A minibinder against RNA polymerase III subunit RPC3

The target is DNA-directed RNA polymerase III subunit RPC3 from Poaceae, possibly a single domain of it: MVSQHGILLAVSIISDHFGPLVSKVCGCLLRHGALSLHEIVRRLGLSPGQVKNSLLVLIQHNCVQAFSTPRGSGGKTVTVYLAIFDNVLHRLRFSKFLSVVRADIPDQKLFLKDYFRMVG

The starting design is a 67-residue minibinder: SDLEDVFIEIIKVLGPEEGMEYREINMEQYKQIAKGASPKEKKKIMEQFKQIVENFLKFVREEAANQ

The binder's second and third helices lie across target strands bearing Phe67 and Leu82, and the third continues toward target Asp86 and His90. All structures here come from models, and effects on binding are predicted from them rather than measured. Each variant is made from and compared with the best design so far, called the reference.

Gln29Thr shortens a second-helix residue that rests on target Leu82. The variant is predicted to be affinity-lowering. It has no reliable bound position, so the cause is uncertain, though threonine has less reach and suits a helix less well.

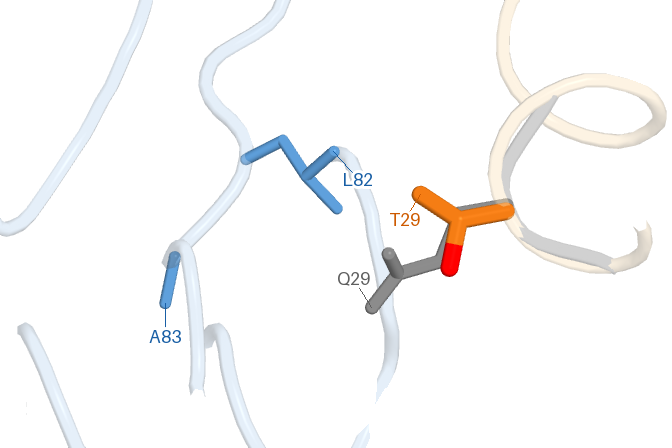
Gln29Thr overlaid on the earlier pose by target Leu82 and Ala83, with the old side chain gray, the new orange and target residues blue. Only one of the repeated predictions is pictured each time, with dashes for its possible hydrogen bonds; only those that persist from model to model count as bonds in the text.

Glu41Gln and Phe59Met alter third-helix residues that touch target Pro70 and His90, respectively. This variant is expected to bind better and becomes the reference. The binder shifts: Met59 keeps the His90 contact, Gln41 only grazes target Pro70 and Thr77, and binder Ile33 leaves target Val80. Flexible methionine may fit more easily, but neither substitution is tested alone.

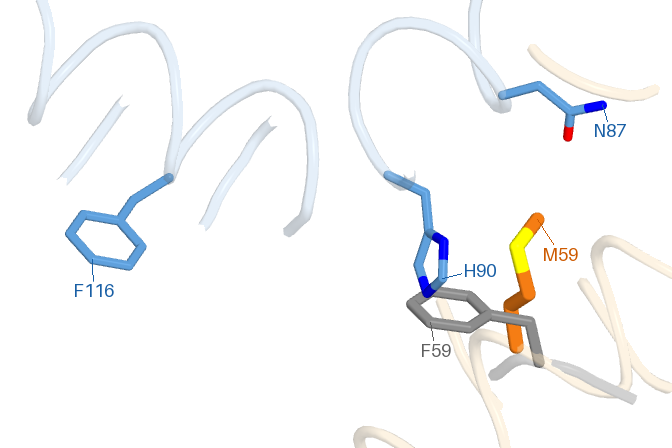
Phe59Met beside target Asn87, His90 and Phe116.

Gln48Val and Phe49Tyr change neighbors that both contact target Phe67. Gln48 also hydrogen-bonds to the backbone of target Ala66, and Phe49 meets target Leu82. This binder falls far short of the reference in predicted binding, with no clear placement. Valine cannot make the side-chain hydrogen bond, and tyrosine's hydroxyl may be unwelcome against a nonpolar surface.

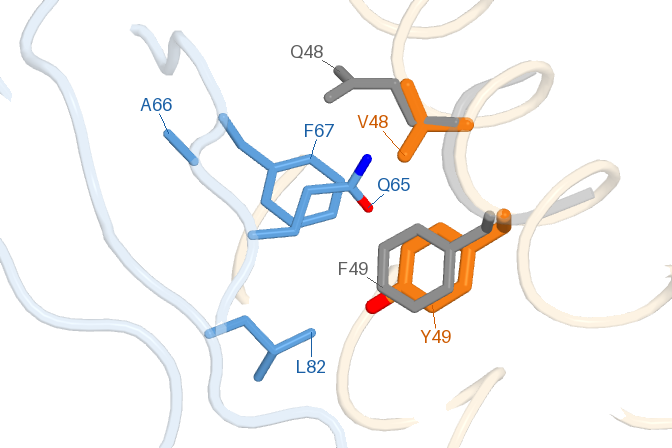
Gln48Val and Phe49Tyr overlaid on the earlier pose by target Gln65, Ala66 and Phe67.

Ala37Val enlarges a loop residue lying against target Pro70. Relative to the reference, it is predicted to bind far worse. Its placement is unresolved, and a branched side chain may be too bulky for this close approach.

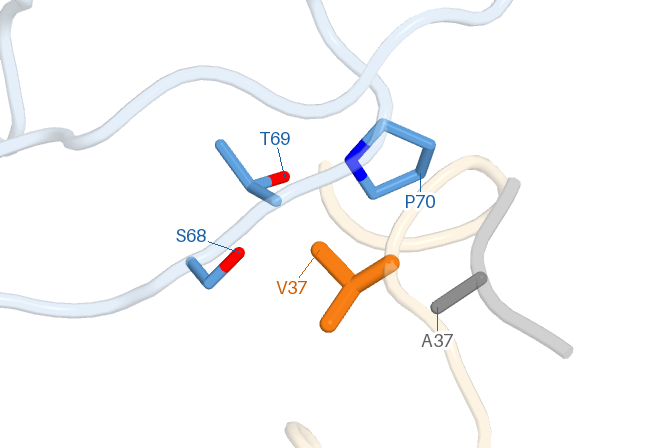
Ala37Val overlaid on the earlier pose by target Ser68, Thr69 and Pro70.

Ile33Tyr and Phe49Ile replace residues that cover target Phe67 and Leu82. Ile33 also touches target Ala34 and bonds through its backbone to target Thr69. The pair's computed standing is far below the reference. No dependable complex emerges, perhaps because rearranging the aromatic and branched shapes spoils their fit.

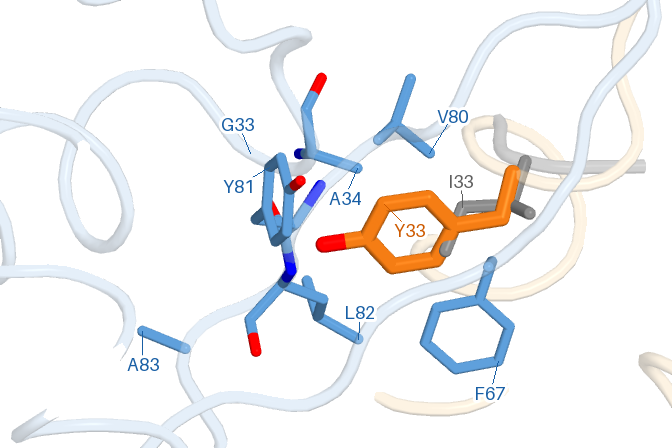
Ile33Tyr overlaid on the earlier pose by target Ala34, Phe67 and Leu82.

Asn26Arg lengthens a second-helix residue with no steady target contact. The variant is modelled as affinity-enhancing and becomes the reference. Arg26 forms a salt bridge with target Asp86, and the binder shifts, gaining hydrogen bonds from Tyr22 to target Asp86 and from Gln48 to target Gln65. Arginine's reach and complementary charge likely explain the gain.

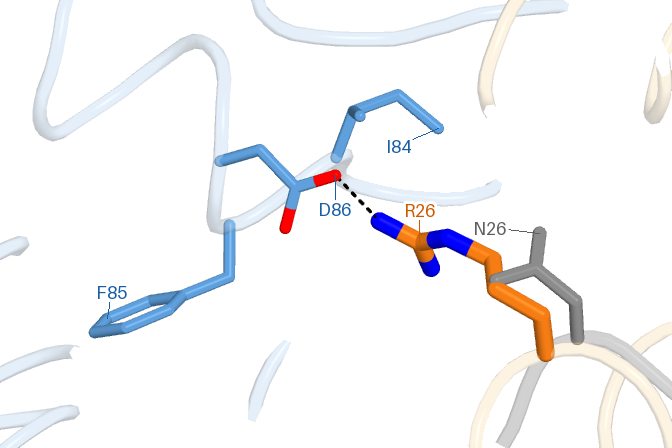
Asn26Arg beside target Ile84, Phe85 and Asp86.

Lys31Asn changes another second-helix residue without a lasting target partner. This variant is expected to bind about the same, and the reference stays. Asn31 likewise makes no steady contact, which probably explains the indifference.

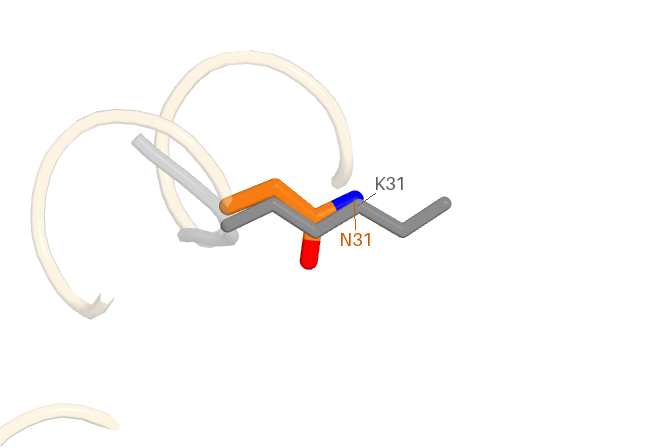
Lys31Asn, with no target residue near enough to draw.

Tyr22Phe and Glu63Ile remove polar groups. Tyr22 bonds to target Asp86 and touches target Tyr115, while Glu63, in the third helix, forms a salt bridge with target Arg93 and touches target Leu112. This binder underperforms the reference in predicted binding. It shifts, placing Phe22 on target Val88 and Ile63 on target Tyr115, and Gln48 loses its bond to target Gln65. The new nonpolar contacts apparently do not repay the lost interactions.

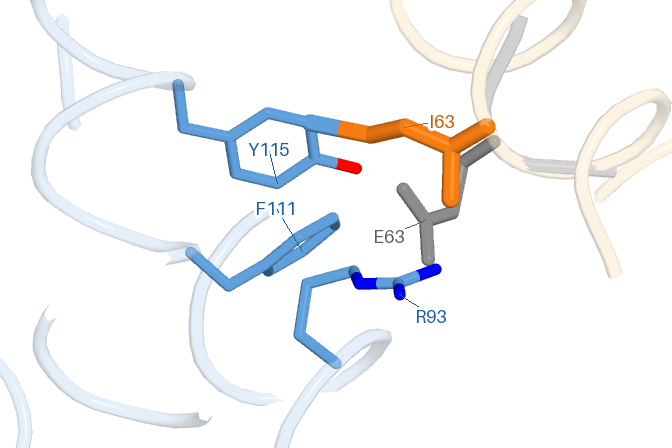
Glu63Ile by target Arg93, Phe111 and Tyr115, with the old binder overlaid on the new pose.

Gln48Asn shortens the residue that bonds to target Gln65 and Ala66 and rests on target Phe67. Relative to the reference, binding is predicted to be far weaker. No trustworthy pose results. Since the amide survives, the likely problem is reach: asparagine is one methylene shorter.

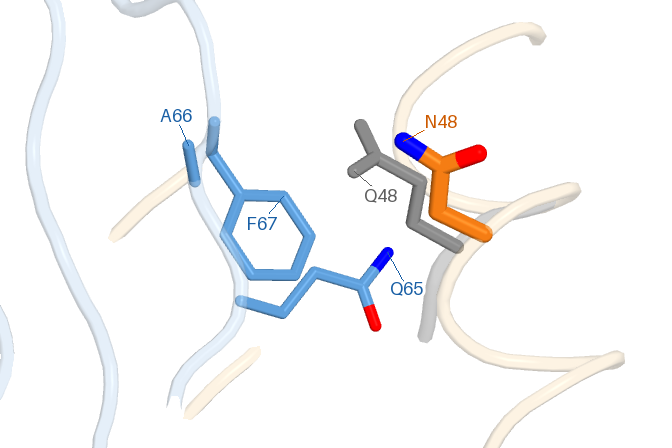
Gln48Asn beside target Gln65, Ala66 and Phe67.

Phe49Gly removes the ring on target Phe67 and Leu82, while Met59Phe restores the original residue where methionine touches target Asp86 and His90. The pair's computed standing is far below the reference, and its placement is uncertain. Glycine could leave a cavity and loosen the helix, though its effect is not isolated.

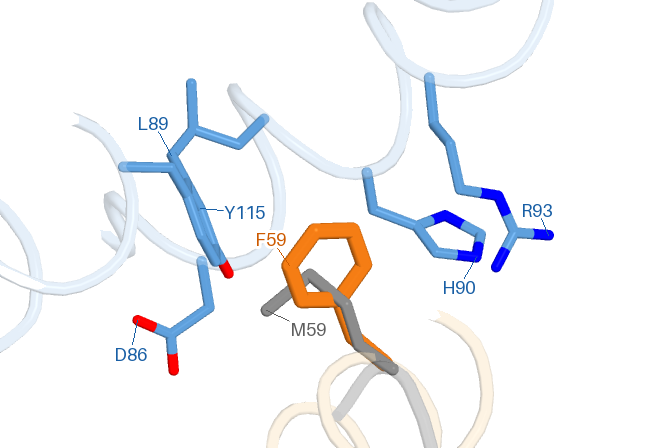
Met59Phe beside target Asp86, His90 and Arg93.

Leu14Ala trims a first-helix contact with target Phe116, and Glu21Asp shortens a second-helix residue that grazes target Gly120. The variant is predicted to be affinity-lowering. The binder shifts, Ala14 has no steady contact, Asp21 only brushes target Phe116, and Gln48 loses its bond to target Gln65. Reduced cover of Phe116 may contribute.

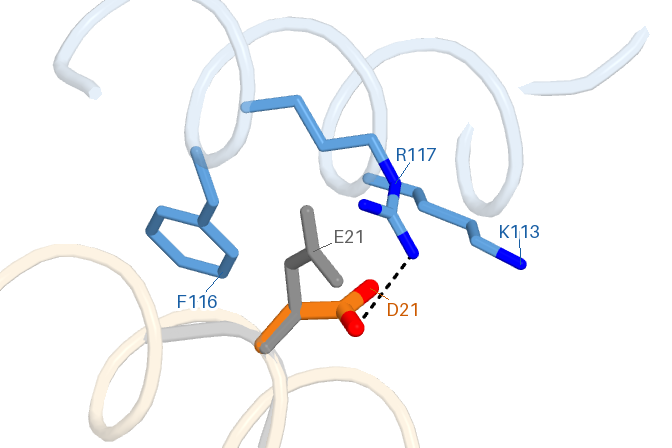
Glu21Asp by target Lys113, Phe116 and Arg117, with the old binder overlaid on the new pose.

Val53Ala and Glu63Ala pare down the third helix, where Val53 has no steady partner and Glu63 meets target Arg93 and Leu112. This variant is expected to bind better and becomes the reference. Ala53 makes no steady contact, and Ala63 keeps Leu112 but gives up the salt bridge. The contacts do not explain the gain, although alanine's preference for helices might.

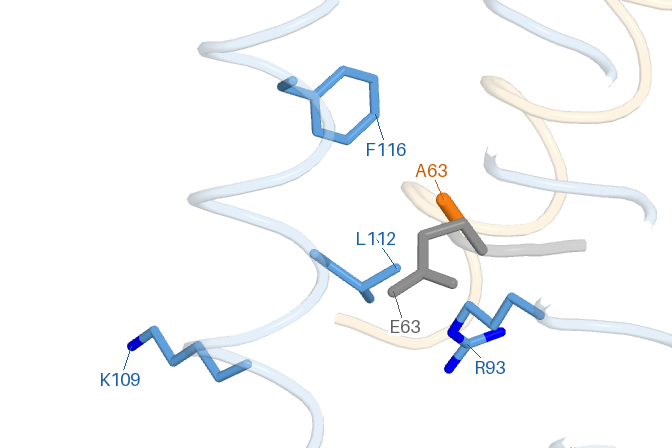
Glu63Ala beside target Arg93, Lys109 and Leu112.

Gln48Ala removes the amide that bonds to target Gln65 and Ala66. This binder falls far behind the reference in predicted binding. Ala48 still touches target Phe67, but both hydrogen bonds vanish and binder Ile52 leaves target Gln65. Together with the asparagine variant, this suggests that the position needs both glutamine's amide and its length.

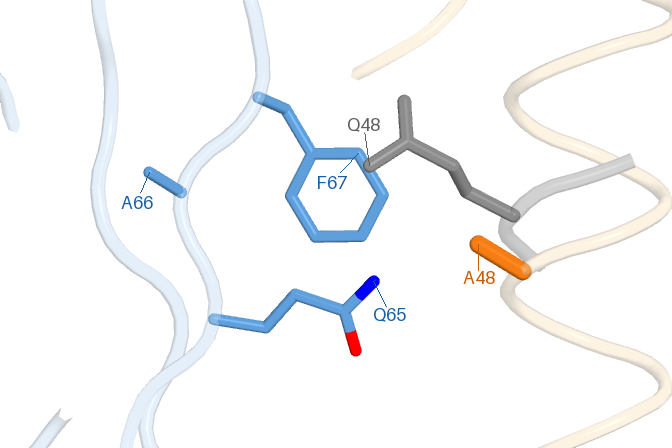
Gln48Ala beside target Gln65, Ala66 and Phe67.

Glu18Leu changes a second-helix residue with no steady contact, and Phe56Trp enlarges a third-helix ring lying on target Asp86. Relative to the reference, the variant is predicted to bind far worse. Leu18 meets target Phe116, and Trp56 touches target Asp86, Phe116 and Val119. However, the binder shifts, losing hydrogen bonds from Gln48 to target Gln65 and from Asn55 to target Asn87. The added packing may come at the cost of alignment elsewhere.

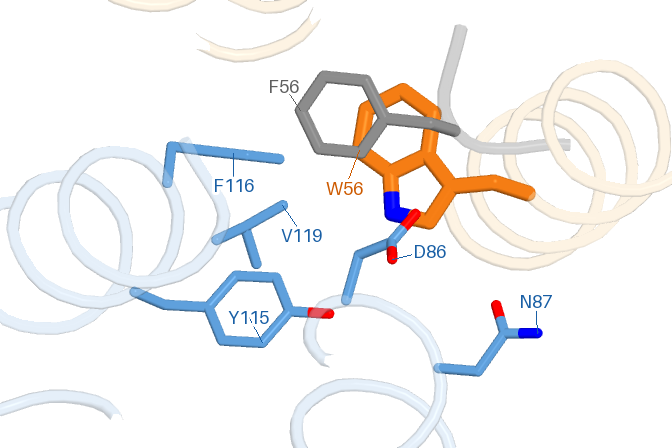
Phe56Trp beside target Asp86, Phe116 and Val119.

Glu18Ile and Glu21Phe replace two acidic residues, the first without a steady partner and the second just reaching target Gly120. The pair's computed standing is far below the reference. With no reliable pose, contacts cannot explain the loss.

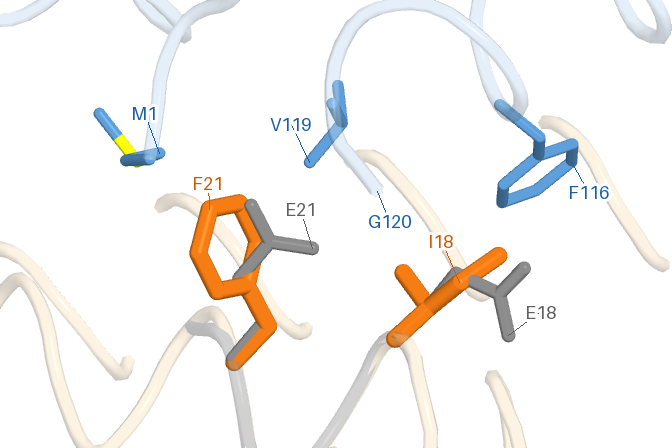
Glu18Ile and Glu21Phe overlaid on the earlier pose by target Met1, Phe116, Val119 and Gly120.

Ile25Phe enlarges a second-helix residue that now only brushes target Met1. The variant is modelled as affinity-enhancing and becomes the reference. Phe25 nestles against target Met1, Val2 and Val119, while binder Leu14, Phe56 and Met59 gain contacts with target Leu112, Phe111 and Asn87, respectively. The ring seems to fill a nonpolar space that isoleucine leaves open.

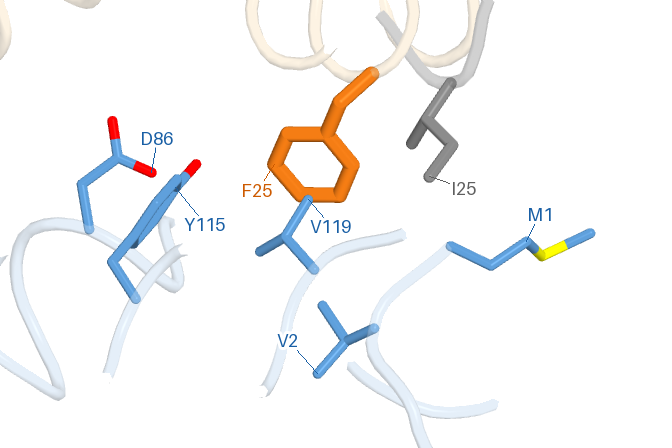
Ile25Phe beside target Met1, Val2 and Val119.

Tyr22Asn replaces the residue that bonds to target Asp86 and lies against target Tyr115 and Phe116. This variant is expected to bind far worse. Asn22 has no steady contact, and binder Glu21, Phe56 and Met59 lose target Phe116, Phe111 and Asn87, respectively. Tyrosine probably serves twice, packing its ring while holding its hydroxyl within reach of the acid.

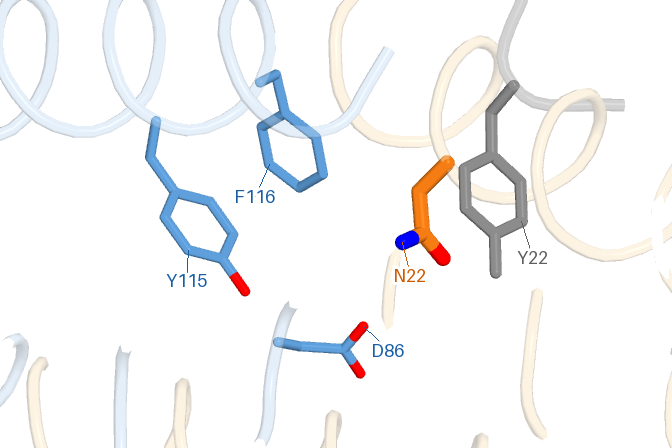
Tyr22Asn beside target Asp86, Tyr115 and Phe116.

Gln29Leu and Gln32Phe make two second-helix residues nonpolar. Gln29 rests on target Leu82, and Gln32 bonds to the backbone of target Ala34. This binder greatly underperforms the reference in predicted binding and has no clear placement. Loss of that hydrogen bond is a plausible cause, but the substitutions cannot be separated.

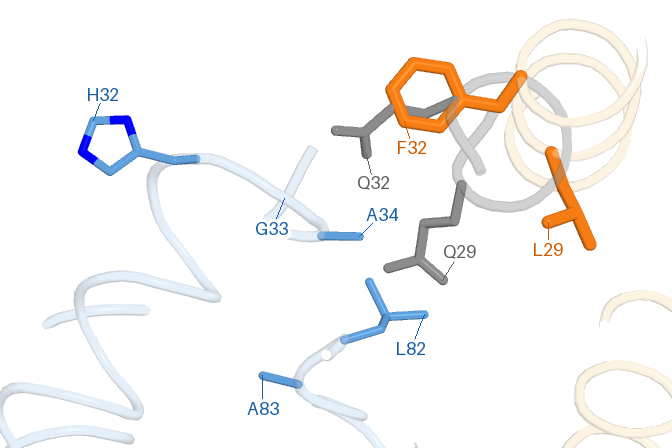
Gln29Leu and Gln32Phe overlaid on the earlier pose by target His32, Ala34 and Leu82.

The best design carries Ile25Phe, Asn26Arg, Glu41Gln, Val53Ala, Phe59Met and Glu63Ala. Its interface is modelled with confidence, and it is predicted to bind far better than the start: SDLEDVFIEIIKVLGPEEGMEYREFRMEQYKQIAKGASPKQKKKIMEQFKQIAENFLKMVREAAANQ

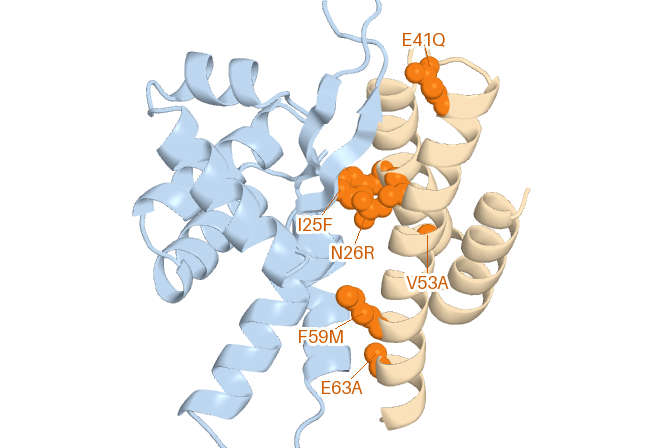
The final complex, with the target pale blue, the binder pale orange and the substituted side chains as orange spheres.

Against this target, the predictions favor close nonpolar packing held in register by polar bonds. On the strands, binder Ile33 and Phe49 cover target Phe67 and Leu82, a small Ala37 meets target Pro70, and Gln48 reaches target Gln65 and the Ala66 backbone. Target Asp86 is well served by binder Arg26 and Tyr22. An aromatic ring at binder position 25 suits target Met1, Val2 and Val119, while binder Leu14 and Phe56 cover target Phe116. Binder Gln41, Met59, Ala53 and Ala63 are supported only in pairs.

The predictions disfavor shortening binder Gln48, enlarging Ala37, and the replacements tried for Tyr22 and Gln29. Every pair that alters binder Phe49 also fares poorly, as do those combining a nonpolar residue at position 18 with a larger one at 21 or 56. Added bulk is favored where it fills a gap and leaves the existing hydrogen bonds intact.